# Side-chain changes in an antibody Fv modelled against a Mesorhizobium protein

The target was a UDP binding domain-containing protein from an unclassified Mesorhizobium, possibly a single domain of it. The site combined an acidic, proline-containing loop with a neighbouring helix and nearby strand residues.

Target sequence: MPVVGSRILVMGAAFKENCPDLRNSKVADIVTRLKEYNAGIDIWDPWVDAQECARAFGITSMKDIPDEPYDGVIVAVGHRQFRALGVDGLQALCKTPGVIYDIKGLFRRHVTDGRF

The binder was an antibody Fv with a heavy chain (HC) and a light chain (LC), each numbered sequentially.

Starting design: VH: QVQLTESGPGLVAPSQSLSITCTVSGFSLTDYSVHWVRQPPGKGLEWLVVIYRNGDGEYNSALKSRLSISKDNSKSQVFLKMNSLQTDDTAMYYCARFKDGNYWGQGTTLTVSS VL: DIELTQSPATLSVTPGDSVSLSCRASQSIVIRLHWYQQKSHESPRLLIKYISESVSGIPSRFSGSGSGTDFTLSINSVETEDFGMYFCQQRFSHRFTFGGGTKLEIK

Modelled complex:
């Protein structure tokens, strides 16, 4: 599907799992790359401060799990709240058709579409 | 503060169509989905439909052929339409926002009666 | 569509009793189960989110538990203001569904 006009969920903004620290987060590179394609980006991170995330990435993060489906979902940080979703919960965040990319390998490979 | 307010016709004859408006304040319809839920007198809650930020909808599968949803972001209004009303469509109709809090309107009663 | 079955339909208790309300899903909904209270002539009120997470402003006597398909709302030492309807809701699918409700009433 075309990236322009796509709705992409980035799961995680923190530097590392189970941590509110945004300093030196590699998620910034992912967000920057997605912005270059004019994708609509939402960030879900239950740990980080939403206003700090807005200052760092230009996007206010969500504390709660999203309630609408996305064209693409990127699992960027291994927070325990993401592990608690399970495979079925992760798939429920994505449209059909849609793309799931599990950078951290939190889920079995046969249920995700790849990694960068 | 977040508010949702339903307005509708109150009484409608069988076989007619329902049109109900949800007016929201304290948030933008470009930032949040809005849901419709109904409750027949003395009965439980029945989820009807959601309208997403981009205007797409997802419908209760049993009612999909009779429901449509749309919105006007600039007026902060969500519109629910239901066709071919029957007496068992008599209920309290709520609009709600479930993300980043939990907000319901006070509801509007629809009675379907001749 | 995901069906939620609540039991019992009615629970008659005396203030001070502890009670458990059951919600069963027709398929796994993982952690996406929420509980609501509805008093007469009011809109529903969120009590518990994600099976067991507390909601601000809700008394600690309300707690949730369960996993997968079987969920429980517990009320420790019921108070007179707790009487009313209780509903579970799943948000796993894009079509949010509710259980049929349990009425908690004074004996």
């Amino acid at each position: 599907m075309p990236v322009v006009g796509s709705r992409i969920l980035v799961m995680g903004a923190a530097f590392k799992e189970n941590c509110p620290d945004l300093r030196n987060s590699k998620v910034a590179d992912i967000v920057t790359r997605l912005k270059e394609y004019n994708a609509g980006i939402d960030i879900w991170d239950p740990w980080v401060d939403a206003q700090e995330c807005a200052r760092a990435f230009g996007i206010t993060s969500m504390k709660d799990i999203p309630d609408e489906p996305y064209d693409g979902v990127i699992v960027a940080v291994g927070h325990r709240q993401f592990r608690a979703l399970g495979v079925d919960g992760l798939q429920a965040l994505c449209k059909t058709p849609g793309v799931i990319y599990d950078i951290k390998g939190l889920f079995r490979r046969h249920v995700t579409d790849g990694r960068f | 503060q977040v508010q949702l307010t339903e307005s509708g016709p109150g009484l409608v004859a069988p076989s007619q169509s329902l049109s109900i408006t949800c007016t929201v304040s304290g948030f933008s319809l470009t930032d949040y989905s809005v849901h419709w839920v109904r409750q027949p007198p003395g009965k439980g809650l029945e989820w009807l439909v959601v309208i997403y930020r981009n205007g797409d909808g997802e419908y209760n599968s049993a009612l999909k052929s009779r429901l449509s949803i749309s919105k006007d972001n600039s007026k902060s209004q969500v519109f629910l339409k239901m066709n071919s009303l029957q007496t068992d469509d008599t209920a309290m109709y709520y609009c709600a926002r479930f993300k980043d809090g939990n907000y319901w309107g006070q509801g509007t009663t629809l009675t379907v009666s001749s | 569509d995901i069906e939620l079955t609540q039991s019992p339909a009615t629970l008659s208790v005396t203030p001070g009793d502890s009670v458990s309300l059951s919600c069963r899903a027709s398929q796994s909904i993982v952690i996406r189960l929420h509980w609501y209270q509805q008093k007469s002539h009011e809109s529903p009120r969120l009590l518990i989110k994600y099976i067991s997470e507390s909601v601000s402003g809700i008394p600690s006597r309300f707690s949730g538990s369960g996993s997968g398909t079987d969920f429980t709302l517990s009320i420790n030492s019921v108070e007179t203001e707790d009487f009313g309807m209780y509903f579970c809701q799943q948000r796993f699918s894009h079509r949010f569904t509710f259980g049929g409700g349990t009425k908690l009433e004074i004996k």

Every structure and binding outcome described here was computed, not measured.

At the start, the HC faced the target's loop around Asp64 to Pro69 and reached target Asp42. The LC touched the same loop and the target's helix from Leu85 to Ala92. Each step altered the parent, meaning the best design so far, and was compared with it.

## Step 1: LC position 96

With tryptophan in place of LC Phe96, in CDR-L3, the design came out ahead in the prediction. Both rings lay against target Asp67, and the larger indole may have filled that space better. Elsewhere, LC Ile31 gained contact with target Ile65, while HC Lys99 lost its hold on target Asp67 and the Asp64 backbone. HC Asp100 also ceased to sit near target Asp64, possibly easing charge repulsion. This design became the parent.

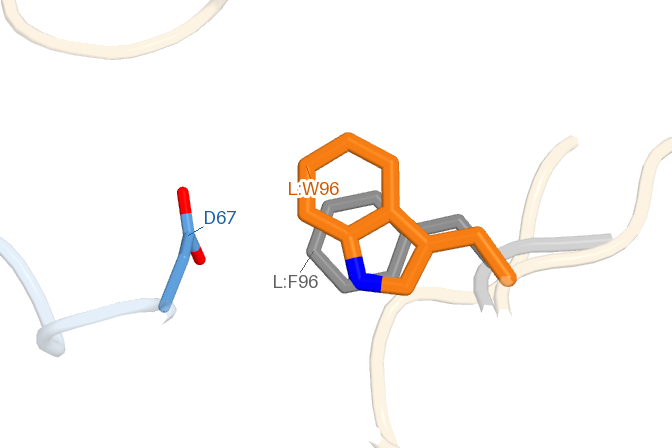
Tryptophan in place of LC Phe96 near target Asp67, with the old side chain gray, the new one orange and the target blue. Only one of the repeated predictions is pictured each time, with dashes for its possible hydrogen bonds; the discussion ignores those that don't recur across predictions.

## Step 2: HC position 53 and LC position 91

Asparagine in place of both HC Arg53 and LC Arg91 made predicted affinity much lower, and no reliable complex emerged. HC Arg53, in CDR-H2, had formed salt bridges with target Asp42 and Glu68, despite the positive target Arg7 nearby. LC Arg91 had only grazed target Asp67. Short, neutral asparagine cannot form salt bridges, but the paired changes could not be judged separately. Neither was kept.

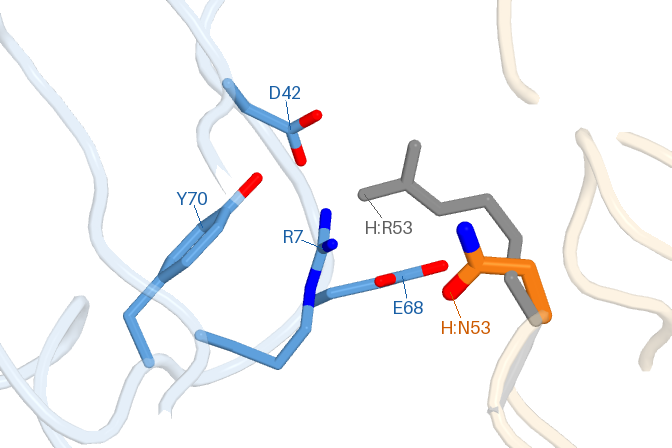
Asparagine in place of HC Arg53, laid onto the parent's pose near target Arg7, Asp42, Glu68 and Tyr70.

## Step 3: HC position 33

Arginine in place of HC Ser33, in CDR-H1, put the design far behind in the prediction. The serine had just brushed target Glu68, whereas the variant had no dependable placement. A positive charge suits an acidic loop in principle, but there may have been no room for so long a side chain. Serine stayed.

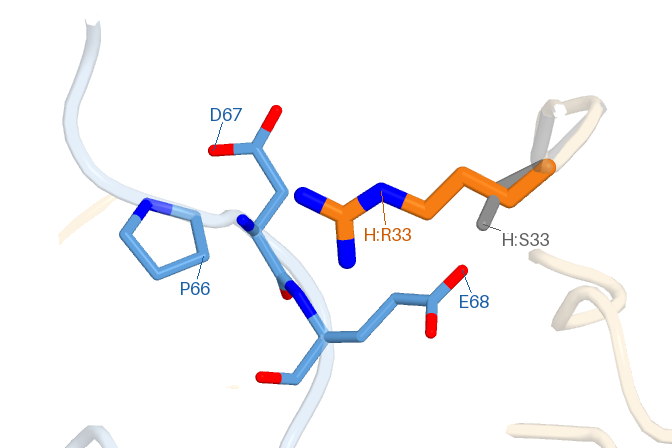
Arginine in place of HC Ser33, overlaid on the parent's pose beside target Pro66, Asp67 and Glu68.

## Step 4: LC positions 92 and 94

The modelled interaction got much weaker with leucine in place of both LC Phe92 and LC His94. In the parent, Phe92 rested on target Asp88 and Ala92, while His94 lay against target Pro69 and hydrogen-bonded to the target's Ala92 backbone. Leucine offers neither a flat ring nor a hydrogen-bonding side chain, so either loss might explain why the binding position became uncertain. Both changes were dropped.

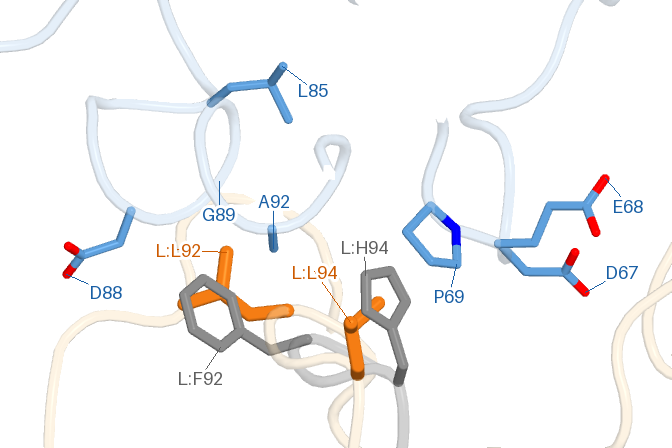
Leucine in place of LC Phe92 and His94, with target Pro69, Asp88, Gly89 and Ala92.

## Step 5: HC position 52 and LC position 31

Proline in place of HC Tyr52, together with threonine in place of LC Ile31, gave a much lower predicted affinity. The tyrosine had covered target Glu68 and Pro69, and the isoleucine had touched target Ile65. The variant could not be placed with confidence. Proline restricts the backbone and threonine offers less nonpolar surface, so either could have contributed. The parent stood.

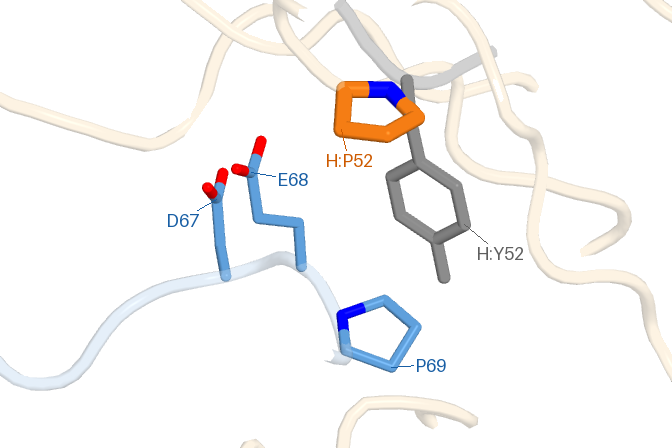
Proline in place of HC Tyr52, beside target Asp67, Glu68 and Pro69.

## Step 6: HC position 58 and LC position 93

Serine in place of HC Glu58 and asparagine in place of LC Ser93 left the design about level in the prediction. Neither position held a lasting contact with the target before or after, which probably explains the tolerance. LC Ile31 left target Ile65, and HC Asp100 again lay near target Asp64, without a clear net effect. The changes were not carried forward.

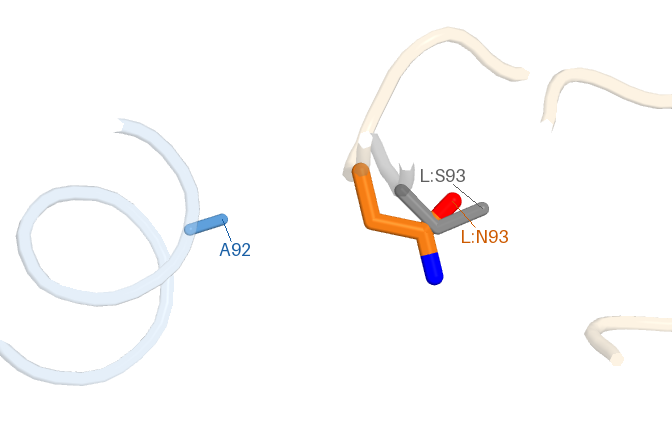
Asparagine in place of LC Ser93, shown with target Ala92.

## Step 7: LC position 49

With asparagine in place of the framework residue LC Lys49, predicted affinity was lower. The lysine had formed a salt bridge with target Asp64, whereas the shorter, uncharged asparagine made no persistent contact. LC Tyr50 picked up a hydrogen bond to that aspartate, but this apparently did not make up for the lost charge pair. Lysine was retained.

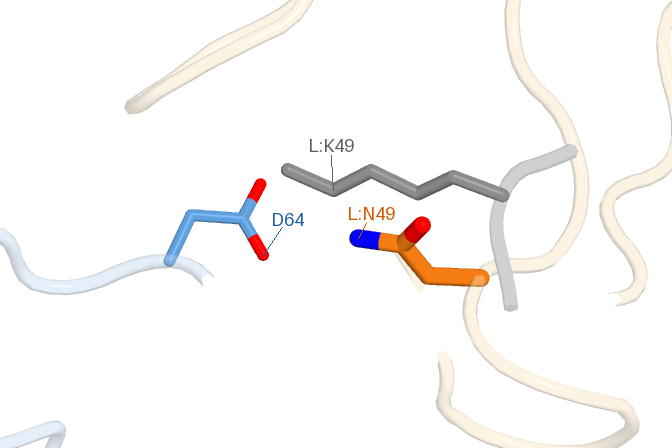
Asparagine in place of LC Lys49, with target Asp64.

## Step 8: HC position 52

The design fell far behind in the prediction with histidine in place of HC Tyr52. No trustworthy arrangement replaced the tyrosine's packing on target Glu68 and Pro69. Since this change came alone, it showed that not every aromatic ring would serve. The smaller, more polar imidazole probably covered that surface poorly, and tyrosine stayed.

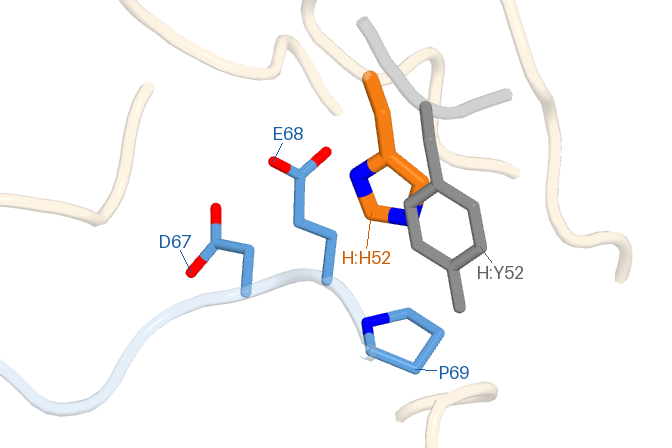
Histidine in place of HC Tyr52, near target Asp67, Glu68 and Pro69.

## Step 9: LC position 92

Valine in place of LC Phe92 made the modelled interaction much weaker. The phenyl ring had lain on target Asp88 and Ala92, and without it the Fv found no convincing position. Valine is also hydrophobic, so the result suggested that reach and shape mattered against this helix. The change was discarded.

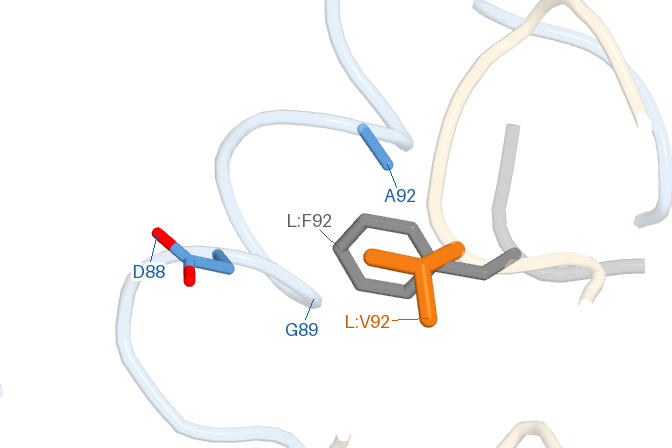
Valine in place of LC Phe92, facing target Asp88, Gly89 and Ala92.

## Step 10: LC position 96

Predicted affinity was much lower with lysine in place of LC Trp96. Tryptophan had pressed against target Asp67, and although lysine might have paired with that acid, the modelled complex was unreliable. Phenylalanine and tryptophan had both been accommodated, suggesting that this position needed a broad ring more than an opposite charge. Tryptophan remained.

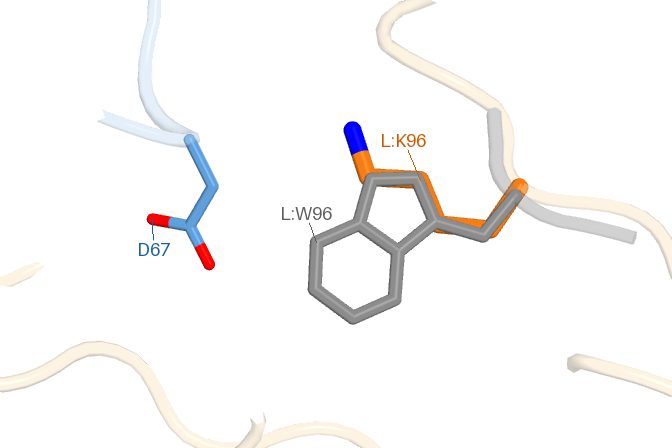
Lysine in place of LC Trp96, next to target Asp67.

## Step 11: LC position 49

Arginine in place of LC Lys49 left the modelled interaction essentially unchanged. Arginine preserved the salt bridge with target Asp64. Read alongside the asparagine in step 7, this suggested that a long, positive side chain was useful here, with little preference between the two. The parent kept lysine.

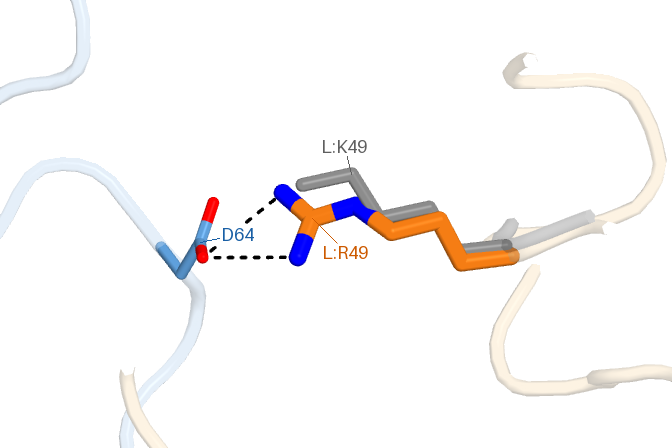
Arginine in place of LC Lys49, with target Asp64.

## Step 12: HC position 56

With tyrosine in place of HC Asp56, in CDR-H2, the design came out far behind in the prediction. The aspartate had made a salt bridge with target Lys95, and the variant's placement was doubtful. Losing the negative charge, adding a bulky ring, or both may have been responsible. Aspartate was kept.

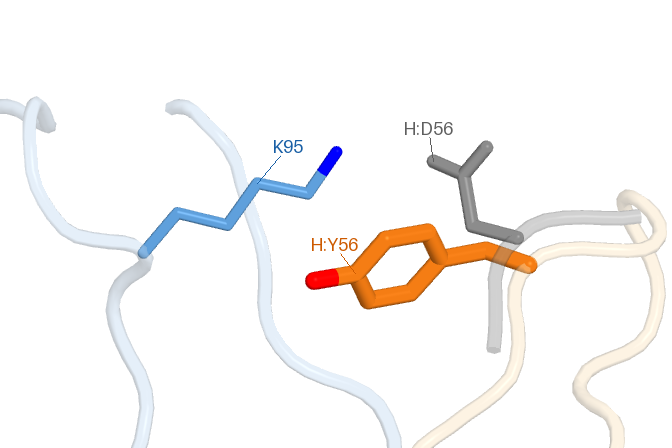
Tyrosine in place of HC Asp56, shown with target Lys95.

## Step 13: HC position 99

Histidine in place of HC Lys99, in CDR-H3, made predicted affinity higher. In the parent, lysine packed only against target Met62. Histidine touched target Met62, Asp64 and Pro66 and hydrogen-bonded to the backbone of target Asp64 and Ile65. A compact ring with polar nitrogens seemed to fit this loop better than a flexible, charged chain.

Nearby, HC Ser33 gained packing on target Asp67, and HC His35 gained a hydrogen bond to it. LC Ile31 shifted from target Ile65 to Ala84. The salt bridge from LC Lys49 to target Asp64 disappeared, a loss apparently outweighed by the gains. This design became the parent.

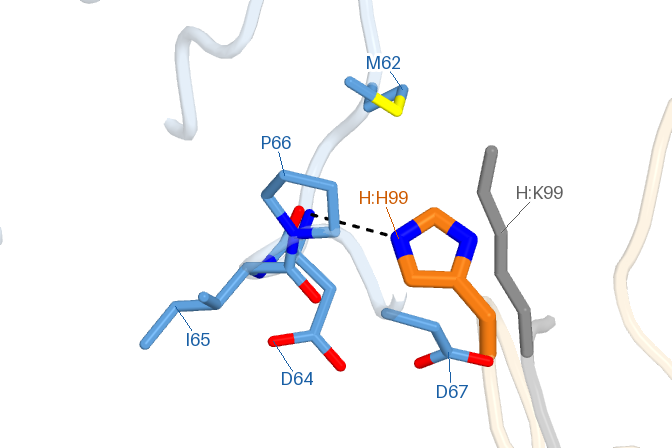
Histidine in place of HC Lys99, along target Met62, Asp64, Ile65, Pro66 and Asp67.

## Step 14: HC position 53 and LC position 92

The modelled interaction got much weaker with proline in place of HC Arg53 and leucine in place of LC Phe92. The pair removed both the arginine that bridged to target Asp42 and Glu68 and the ring on target Asp88 and Ala92. With no credible complex to inspect, the loss could not be assigned to either change. Neither was adopted.

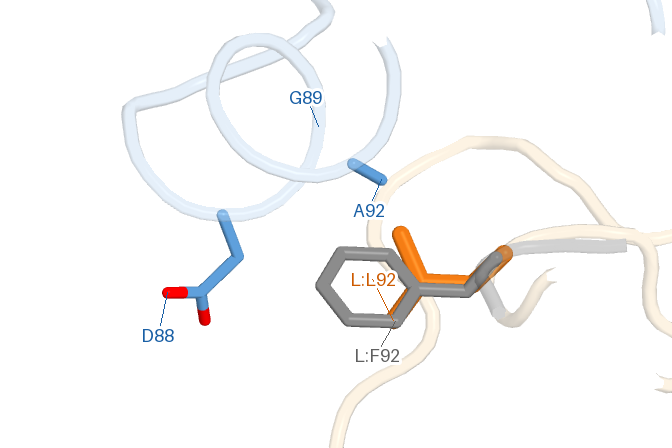
Leucine in place of LC Phe92, near target Asp88, Gly89 and Ala92.

## Step 15: LC position 92

Aspartate in place of LC Phe92 left the design far behind in the prediction. Where the ring had packed against target Asp88 and Ala92, aspartate scarcely reached Ala92. LC Ile31 also lost target Ala84, although HC Arg53 gained a backbone hydrogen bond with target Glu68. As with valine, lost ring surface was a likely cause, perhaps compounded by a negative charge near target Asp88. Phenylalanine stayed.

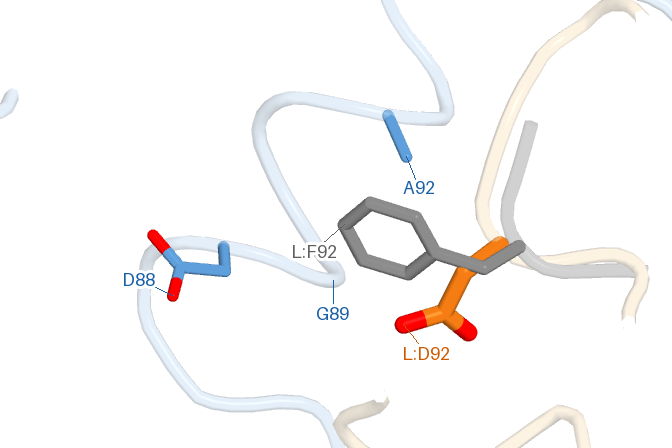
Aspartate in place of LC Phe92, facing target Asp88, Gly89 and Ala92.

## Step 16: LC positions 32 and 50

With leucine in place of LC Arg32 and threonine in place of LC Tyr50, the modelled interaction got stronger. In CDR-L1, arginine had touched target Ile65, whereas leucine met target Leu85 in a natural nonpolar pairing. In CDR-L2, tyrosine had packed on target Asp64 and Ile65 and hydrogen-bonded to Asp64, while threonine made no sustained contact.

LC Lys49 regained its salt bridge with target Asp64, perhaps because the smaller neighbour left room. HC Arg53 added packing on target Glu68, and HC Ser33 lost its packing on target Asp67. Neither change was tested alone, so the gain belonged to the pair, and both entered the parent.

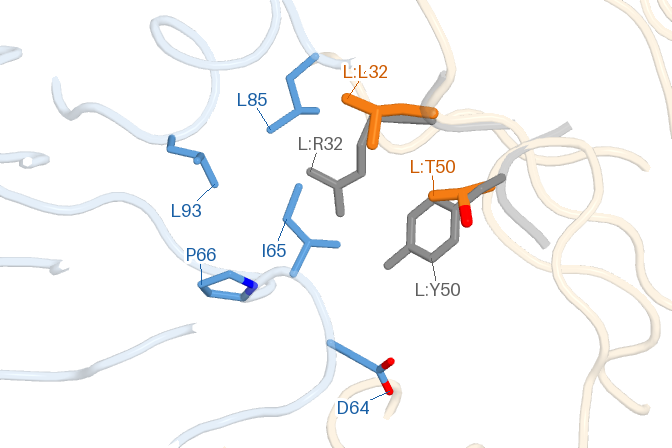
Leucine in place of LC Arg32 and threonine in place of LC Tyr50, with target Asp64, Ile65, Pro66 and Leu85.

## Step 17: HC position 53

Tyrosine in place of HC Arg53 made predicted affinity much lower, leaving no well-defined complex. Arginine had formed salt bridges with target Asp42 and Glu68, made packing and backbone contacts with Glu68, and hydrogen-bonded to target Tyr70. A neutral ring probably could not sustain that network. This isolated change supported a need for arginine that steps 2 and 14 had only suggested, and it was not kept.

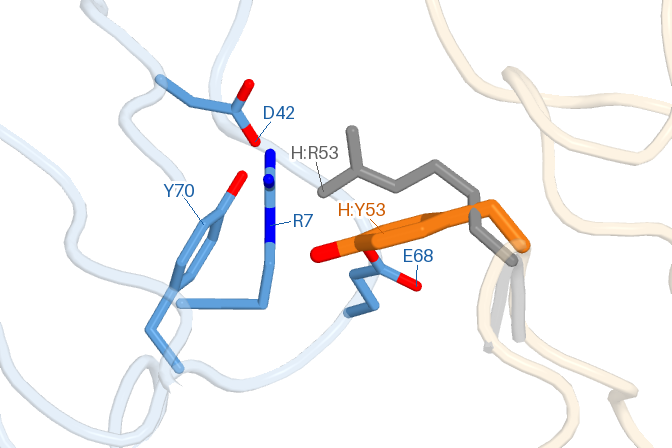
Tyrosine in place of HC Arg53, laid onto the parent's pose near target Arg7, Asp42, Glu68 and Tyr70.

## The final design

The best design came from step 16 and carried HC His99 with LC Leu32, Thr50 and Trp96. It came out far ahead of the start in the prediction, with a confidently modelled interface.

Final design: VH: QVQLTESGPGLVAPSQSLSITCTVSGFSLTDYSVHWVRQPPGKGLEWLVVIYRNGDGEYNSALKSRLSISKDNSKSQVFLKMNSLQTDDTAMYYCARFHDGNYWGQGTTLTVSS VL: DIELTQSPATLSVTPGDSVSLSCRASQSIVILLHWYQQKSHESPRLLIKTISESVSGIPSRFSGSGSGTDFTLSINSVETEDFGMYFCQQRFSHRWTFGGGTKLEIK

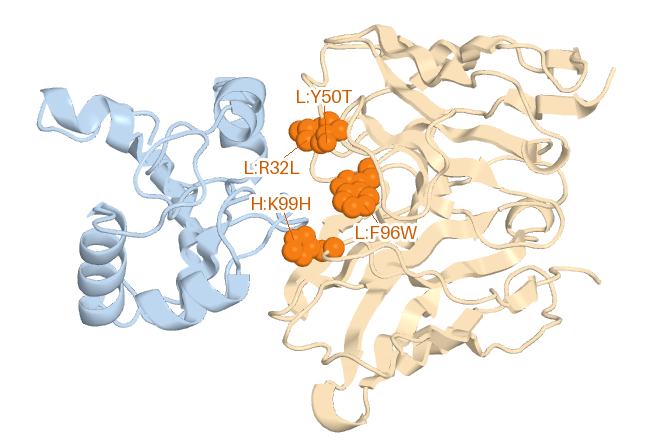
The whole final complex, with the target pale blue, the binder pale orange and side chains that differ from the start as orange spheres.

## What this target wants from a binder

Along the target's loop, the predictions favored rings: HC Tyr52 on Glu68 and Pro69, LC Trp96 on Asp67, and HC His99 along Met62 to Pro66, where it also bonded to the backbone. HC Ser33 and His35 supplied hydrogen bonds to target Glu68 and Asp67, respectively.

On the target's helix, they favored LC Phe92 against Asp88, with nonpolar LC Val30, Ile31 and Leu32 around Leu85. The support for Leu32 came only together with LC Thr50. LC His94 linked target Pro69 and Ala92, though it was never changed alone.

Charge was favored at particular positions: HC Arg53 for target Asp42 and Glu68, and lysine or arginine at LC position 49 for target Asp64. HC Asp56 also appeared worth preserving, although its salt bridge to target Lys95 was not among the final contacts.

The predictions argued against shrinking the rings at HC position 52 or LC position 92, and against neutralizing HC Arg53. They also discouraged adding positive charge merely because an acid lay nearby, as at HC position 33 and LC position 96, where size and shape appeared to matter more.